# Substitutions in a minibinder against an actinomycete phosphatase domain protein

A methionine on a helix of the target, with its long, flexible, sulfur-bearing side chain, marked a site that also included a second methionine, two glutamines and the neighboring loops. The target was a phosphotyrosine protein phosphatase I domain-containing protein from Actinomycetes, and its partner was a 68-residue minibinder. All structures and all effects on binding were computed, not measured.

Target sequence: MNNHTITIVFACKQNAGRSQIAAAIARQQAPAYIHIVSAGTTPAEHIHPQVMQALMQRGLSPVNLTPQLLTDEIVAQADWVITMGCGEACPVYPGKHYVDWPVADPAHASSLEVEAIIADIEGRVRDLLQRIQS

Starting binder sequence: KYTVHIYIIIINKKGKIKEWDFKIKNVKNKKEILKKATQLLLYAIQVVGKDDVVAVVIVIVVDDDDHQ

Modelled complex:
Amino acid sequence: MNNHTITIVFACKQNAGRSQIAAAIARQQAPAYIHIVSAGTTPAEHIHPQVMQALMQRGLSPVNLTPQLLTDEIVAQADWVITMGCGEACPVYPGKHYVDWPVADPAHASSLEVEAIIADIEGRVRDLLQRIQS
Amino acid sequence: KYTVHIYIIIINKKGKIKEWDFKIKNVKNKKEILKKATQLLLYAIQVVGKDDVVAVVIVIVVDDDDHQ
Repeated sequence: MNNHTITIVFACKQNAGRSQIAAAIARQQAPAYIHIVSAGTTPAEHIHPQVMQALMQRGLSPVNLTPQLLTDEIVAQADWVITMGCGEACPVYPGKHYVDWPVADPAHASSLEVEAIIADIEGRVRDLLQRIQS
Repeated sequence: KYTVHIYIIIINKKGKIKEWDFKIKNVKNKKEILKKATQLLLYAIQVVGKDDVVAVVIVIVVDDDDHQ
């Protein structure tokens, strides 16, 4: 049986906001052959409370409940690496798609600001998945 | 579809109380309610610190959106 799995890694600094939002949205929209990973260059201890609340209100679930480190192994196994404010700390391997999204950091954002950040990421995820599936 | 309120109260070793009130929309069935409640409980325990938890109370309130 041939596996045609495409792996997308969403990365930010803390893996507690931007990358968690992007990964949750992407997992809901992506077909089964697209594997979603999220990680951070300096992971926090937990997902930001205002981000967790916003995901729940939208019926979304985190891909990884515990923020995790963006390791060389994670990047090496990815086909697409999407960075959000952490690109300088991301390992670079040949033959991978590297995309940087200039998305605002929700770490100290109000609920209203978090909703705007989610809307921005939703559009970017939709466009990304269309590019991959085309 | 269901709208679900999940209330979580954790008491830590210092006697401090932490509380969450999560509202979850568009939940398809009871299995999904339990999955969300478990996920939120694990999240709340993570925020407090596993070794600091003394007591946990979880209350789940379910509203069936199809019977307005």

The binder faced the site with its second strand (F22, I24) and its first helix (K36, Q39, L40, Y43, Q46, V47). Each step altered the current lead, meaning the best design up to that point, and was compared with it. Below, target residues are always labeled as such, and all others belong to the binder.

Step 1. L40Y replaced a helix leucine that rested against target M52 and M56. The variant's predicted affinity was lower than that of the starting design, which remained the lead. No reliable bound arrangement emerged, so the idea that tyrosine was too bulky or polar for the methionines was only an inference.

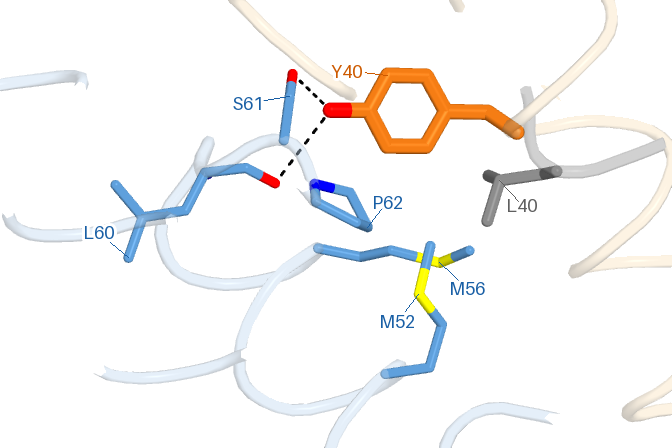
L40Y near target M52 and M56, with the old side chain in gray, the new one in orange and target residues in blue. Dashes in these pictures mark polar contacts in a single prediction; the text counts only contacts that most of the models share.

Step 2. K36Y and V47I changed two helix residues: K36 hydrogen-bonded to target S61 and the backbone of target L60, while V47 touched target H46. With these introduced, modelled binding held about steady, and neither was kept. Y36 lay against target M56 and G59 and bonded to the glycine's backbone, while I47 still met target H46. New contacts may simply have offset lost ones.

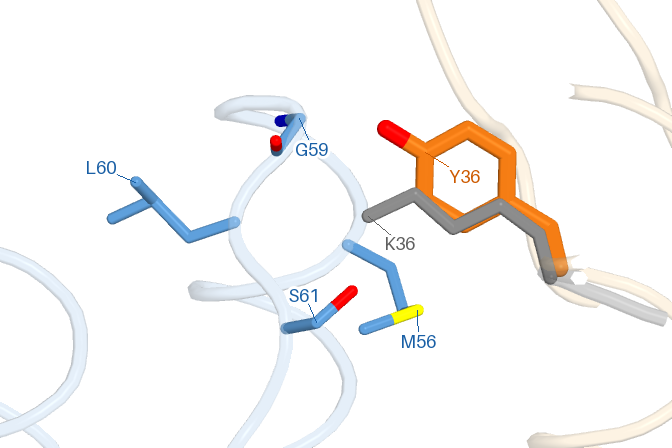
K36Y beside target M56, G59, L60 and S61.

Step 3. Q46H replaced a helix glutamine that leaned on target H46 and hydrogen-bonded to target T66. In its presence, predicted binding appeared enhanced, and the variant became the current lead. The histidine kept the hydrogen bond and settled against target L65 and T66. Elsewhere, K36 lost its hydrogen bonds and Y43 left target L65, but a set of strand contacts appeared: the K23 backbone bonded to target Q53, the K25 backbone bonded to target Q57, and I24 reached target Q57. The ring may have favored a seating that brought the strand closer.

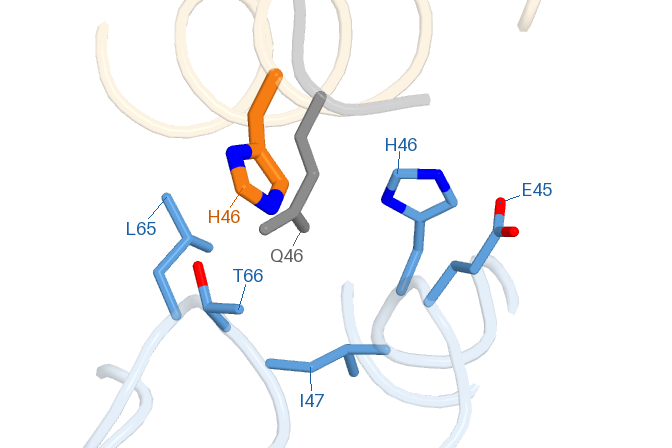
Q46H in the binder, with target H46, L65 and T66.

Step 4. Q39M altered a helix glutamine that touched target M56 and hydrogen-bonded to target S61. The result was predicted to be a better binder than the current lead and was carried forward. M39 contacted target M56 and P62, while L40 regained target M52 and Y43 regained target L65. A flexible nonpolar chain probably suited this greasy patch well enough to outweigh the lost hydrogen bond.

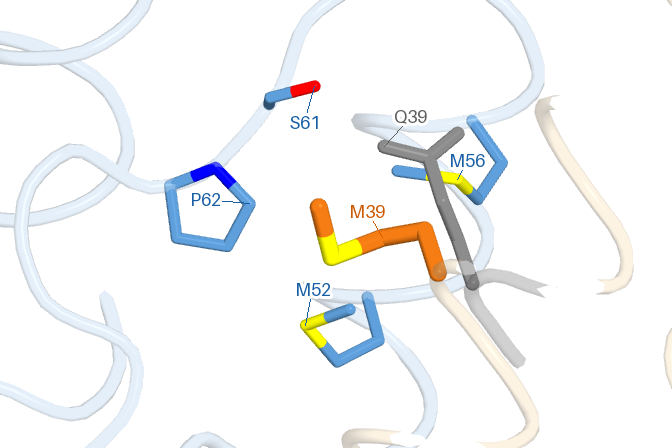
Q39M among target M52, M56, S61 and P62.

Step 5. D21I changed a strand aspartate that only grazed target Q53, and H46N changed the helix histidine that engaged target L65 and T66. Computed binding went up, and both substitutions entered the lead. I21 still only grazed target Q53, while N46 retained contact with target L65 and the bond to target T66. Isoleucine's preference for strands, the removal of a negative charge or the compact amide could have helped, but neither substitution was tested alone.

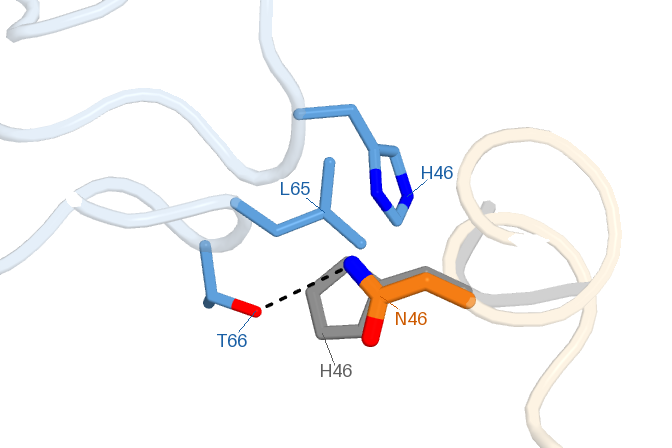
H46N in the binder, with target H46, L65 and T66.

Step 6. I24E replaced a strand isoleucine that lay across target Q53, M56 and Q57. The variant's predicted affinity was far lower than the current lead's, and it was dropped. E24 touched only target M56, K25 lost its bond to target Q57, and N46 let go of target L65 and T66. Placing a charge against a largely nonpolar surface was probably costly.

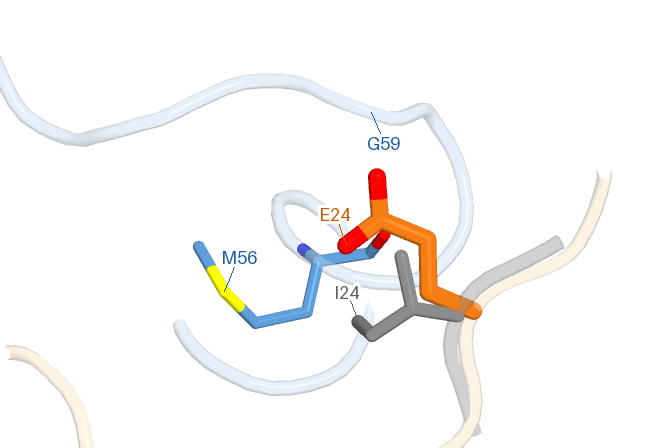
I24E near target M56 and G59, with the old binder overlaid on the new pose.

Step 7. I24W put tryptophan in place of the same isoleucine, over target Q53, M56 and Q57. Introducing it gave much looser modelled binding, so I24 stayed. W24 kept those neighbors and added a hydrogen bond to the backbone of target Q53, though K36 no longer rested on target M56. The contacts hardly explained so large a drop, but together with step 6 it suggested a need for a compact hydrophobic residue.

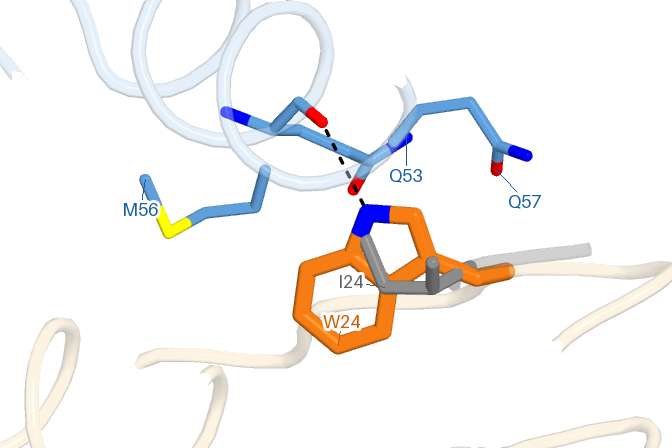
I24W beside target Q53, M56 and Q57.

Step 8. N46D exchanged amide for carboxylate at the helix residue that touched target L65 and bonded to target T66. With aspartate present, predicted binding appeared greatly diminished, and N46 was retained. D46 bonded to target H46 instead of its former partners, and the strand contacts from step 3 disappeared. Since the two side chains are nearly the same shape, the likely cause was the charge or the loss of the amide's hydrogen-bond donor.

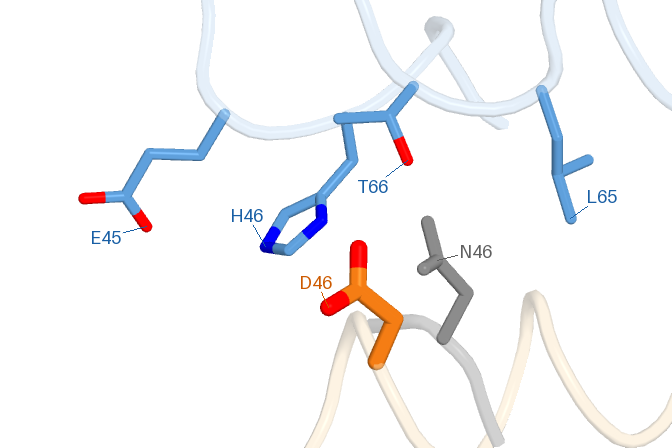
N46D in the binder, with target E45, H46, L65 and T66.

Step 9. K36Y returned on its own, at a helix lysine that now rested on target M56 and bonded to its backbone. This was predicted to be a much poorer binder than the current lead and was set aside. Y36 touched target M56 and bonded to the backbone of target G59. The strand traded its step 3 contacts for others, including backbone bonds from I21 to target Q53 and from K23 to target Q57. A substitution tolerated alongside V47I in step 2 apparently did not suit the newer interface.

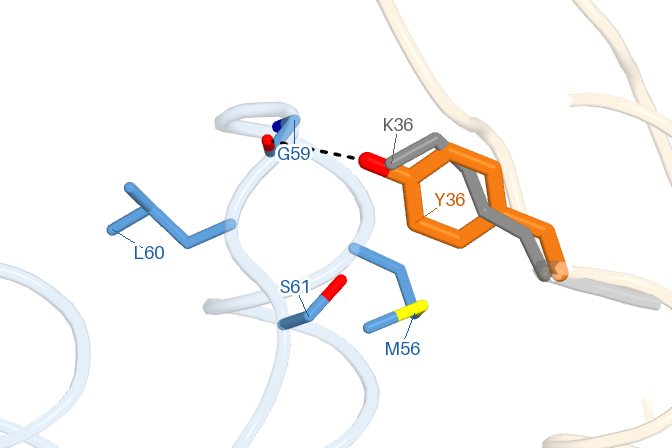
K36Y near target M56, G59, L60 and S61, with the old binder overlaid on the new pose.

Step 10. V47L lengthened the helix valine that sat against target H46. Computed binding went down sharply, and the lead was unchanged. L47 still met target H46, but the step 3 strand contacts were lost, despite new bonds from I21 to target Q53 and from K36 to target S61. The longer side chain may have nudged the whole binder out of position.

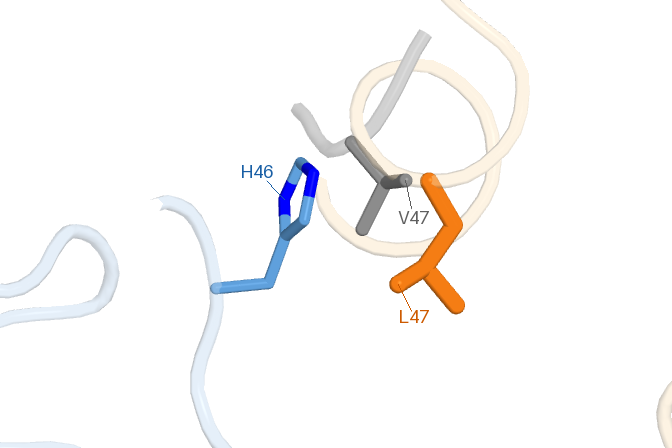
V47L next to target H46.

Step 11. K23T changed a strand lysine whose backbone bonded to target Q53, and K36R changed the helix lysine that engaged target M56. The variant's predicted affinity was far lower than the current lead's, and neither substitution was kept. Both new residues reproduced the old contacts, and the only loss was between N46 and target L65. That neither explained the drop nor showed which substitution caused it.

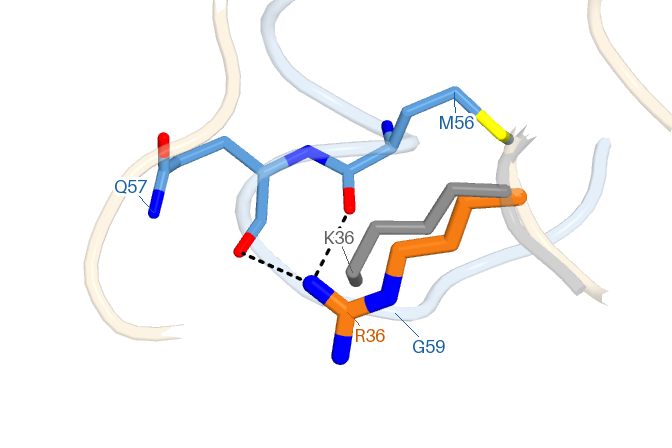
K36R beside target M56, Q57 and G59.

Step 12. N46Q restored the original glutamine in place of the helix asparagine that met target L65 and T66. Once it was introduced, modelled binding was looser, so asparagine stayed. Q46 kept the bond to target T66 but leaned on target H46 rather than target L65, and the step 3 strand contacts gave way to others. The extra methylene may have made the amide too long for this spot.

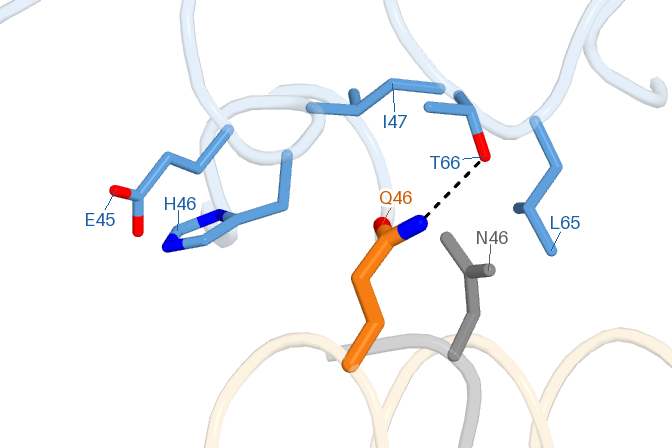
N46Q in the binder, with target H46, L65 and T66.

Step 13. M39S shortened the helix methionine that lay against target M56. In its presence, predicted binding appeared strongly diminished, and M39 was retained. S39 still touched target M56, but K36 no longer rested there. A small polar residue probably covered too little of the hydrophobic patch, in keeping with methionine's advantage over glutamine in step 4.

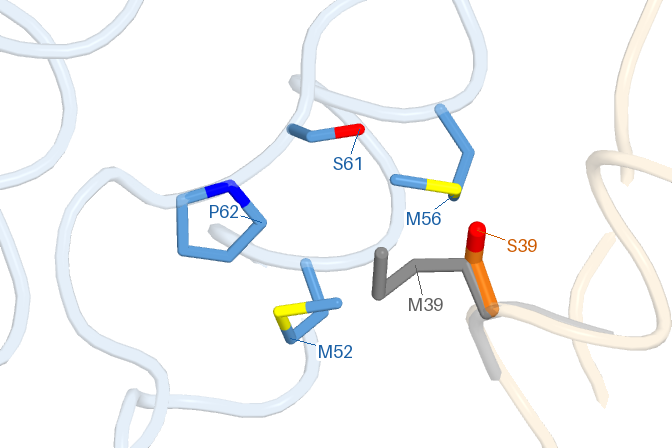
M39S among target M52, M56, S61 and P62.

Step 14. L40K placed lysine where the helix leucine met target M52 and M56. The variant was expected to be a far poorer binder than the current lead and was discarded. As with tyrosine, the binder could not be placed on the target with confidence. A charged group was presumably unwelcome against the methionines.

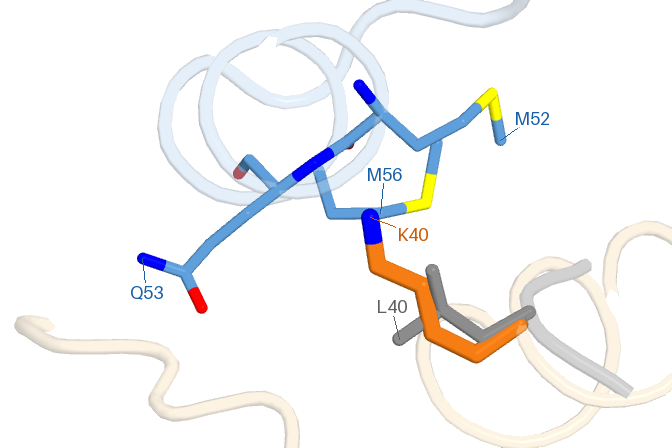
L40K near target M52, Q53 and M56, with the variant overlaid on the earlier design's pose.

Step 15. L40F and Y43F came together on the helix. L40 touched target M52 and M56, while Y43 lay against target I47, M52 and L65 and bonded to the backbone of target I47. Computed binding went down steeply, and both were rejected. F40 added contact with target Q53 and F43 with target P49, but the tyrosine's hydrogen bond was gone. The missing hydroxyl, crowding at position 40 or both could have been responsible.

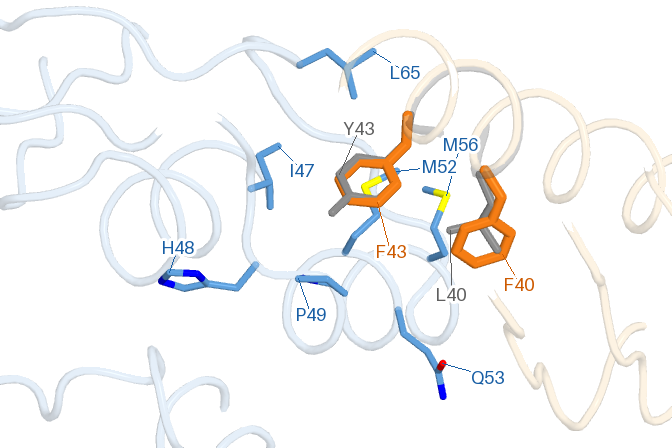
L40F and Y43F with target I47, P49, M52, Q53, M56 and L65.

Step 16. F22Y added a hydroxyl to the strand phenylalanine that rested on target P49 and Q53. Predicted affinity was lower than for the current lead, which kept F22. Y22 left target P49 and lay against target M52, Q53 and M56. The step 3 strand contacts vanished, while K36 gained bonds to target G59 and S61. Accommodating the hydroxyl may have displaced the ring, and the strand with it.

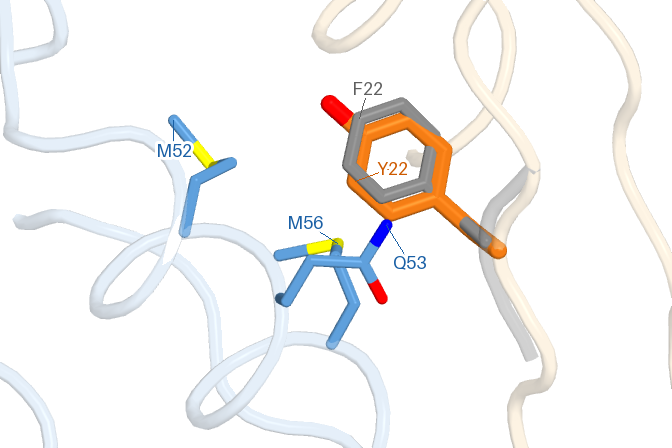
F22Y near target M52, Q53 and M56, with the old binder overlaid on the new pose.

Step 17. M39V and N46Q replaced the helix methionine on target M56 and the asparagine on target L65 and T66. Introducing the pair gave much looser modelled binding, and the lead stood. V39 only brushed target M52, P62 and L65, Q46 behaved as in step 12, and the step 3 strand contacts were again lost. Because N46Q alone had cost less, valine's short reach probably added to the damage.

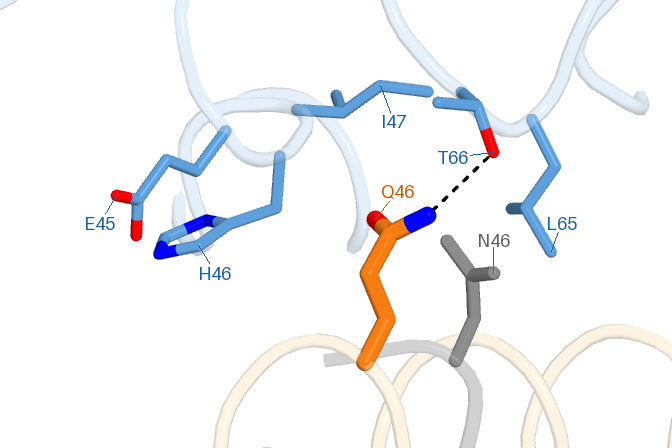
N46Q in the binder, near target E45, H46, I47, L65 and T66.

Step 18. Y7H changed a first-strand tyrosine with no consistent target contact, and N46Q again replaced the asparagine on target L65 and T66. With both present, predicted binding appeared greatly diminished, and neither was adopted. Q46 touched target H46 and bonded to target T66, while K36 ceased to rest on target M56. The drop exceeded that for N46Q alone, so Y7 may have supported the binder's own fold, though the interface contacts could not show this.

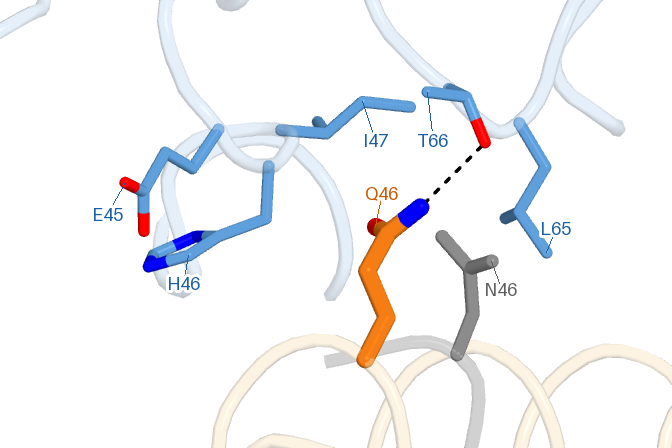
N46Q in the binder, beside target H46, I47, L65 and T66.

The best design overall was the lead from step 5, which differed from the start by D21I, Q39M and Q46N. It was predicted to bind far better than the starting design, and its interface was modelled with confidence.

Final binder sequence: KYTVHIYIIIINKKGKIKEWIFKIKNVKNKKEILKKATMLLLYAINVVGKDDVVAVVIVIVVDDDDHQ

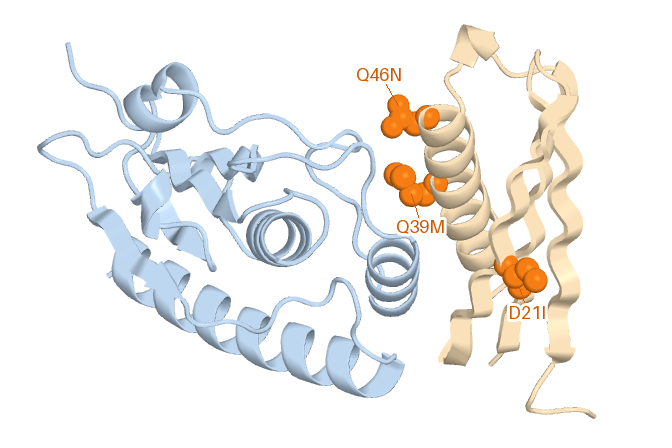
The final complex, with the target in pale blue, the binder in pale orange and the side chains that differ from the start as orange spheres.

The predictions favored a binder that covered the target's methionines with nonpolar side chains of the appropriate size: leucine at 40 on target M52 and M56, a long, flexible methionine at 39 on target M56, and a compact isoleucine at 24 across target Q53, M56 and Q57. Phenylalanine at 22 extended that cover to target P49.

Around this center, they favored well-placed hydrogen bonds. A short, neutral asparagine at 46 reached target T66, tyrosine at 43 reached the backbone of target I47, and lysine at 36 reached the backbone of target M56. The strand backbone at 23 and 25 engaged target Q53 and Q57, and a small valine at 47 sat against target H46. The separate contributions of Y43 and I21 remained untested.

The predictions disfavored charge at 24, 40 or 46, large rings at 24 or 40, short side chains at 39, leucine at 47, and tyrosine at 22 or, in the improved interface, at 36. Several poorer variants gained contacts locally while disturbing the strand, so a substitution was best judged by its effect on the whole interface.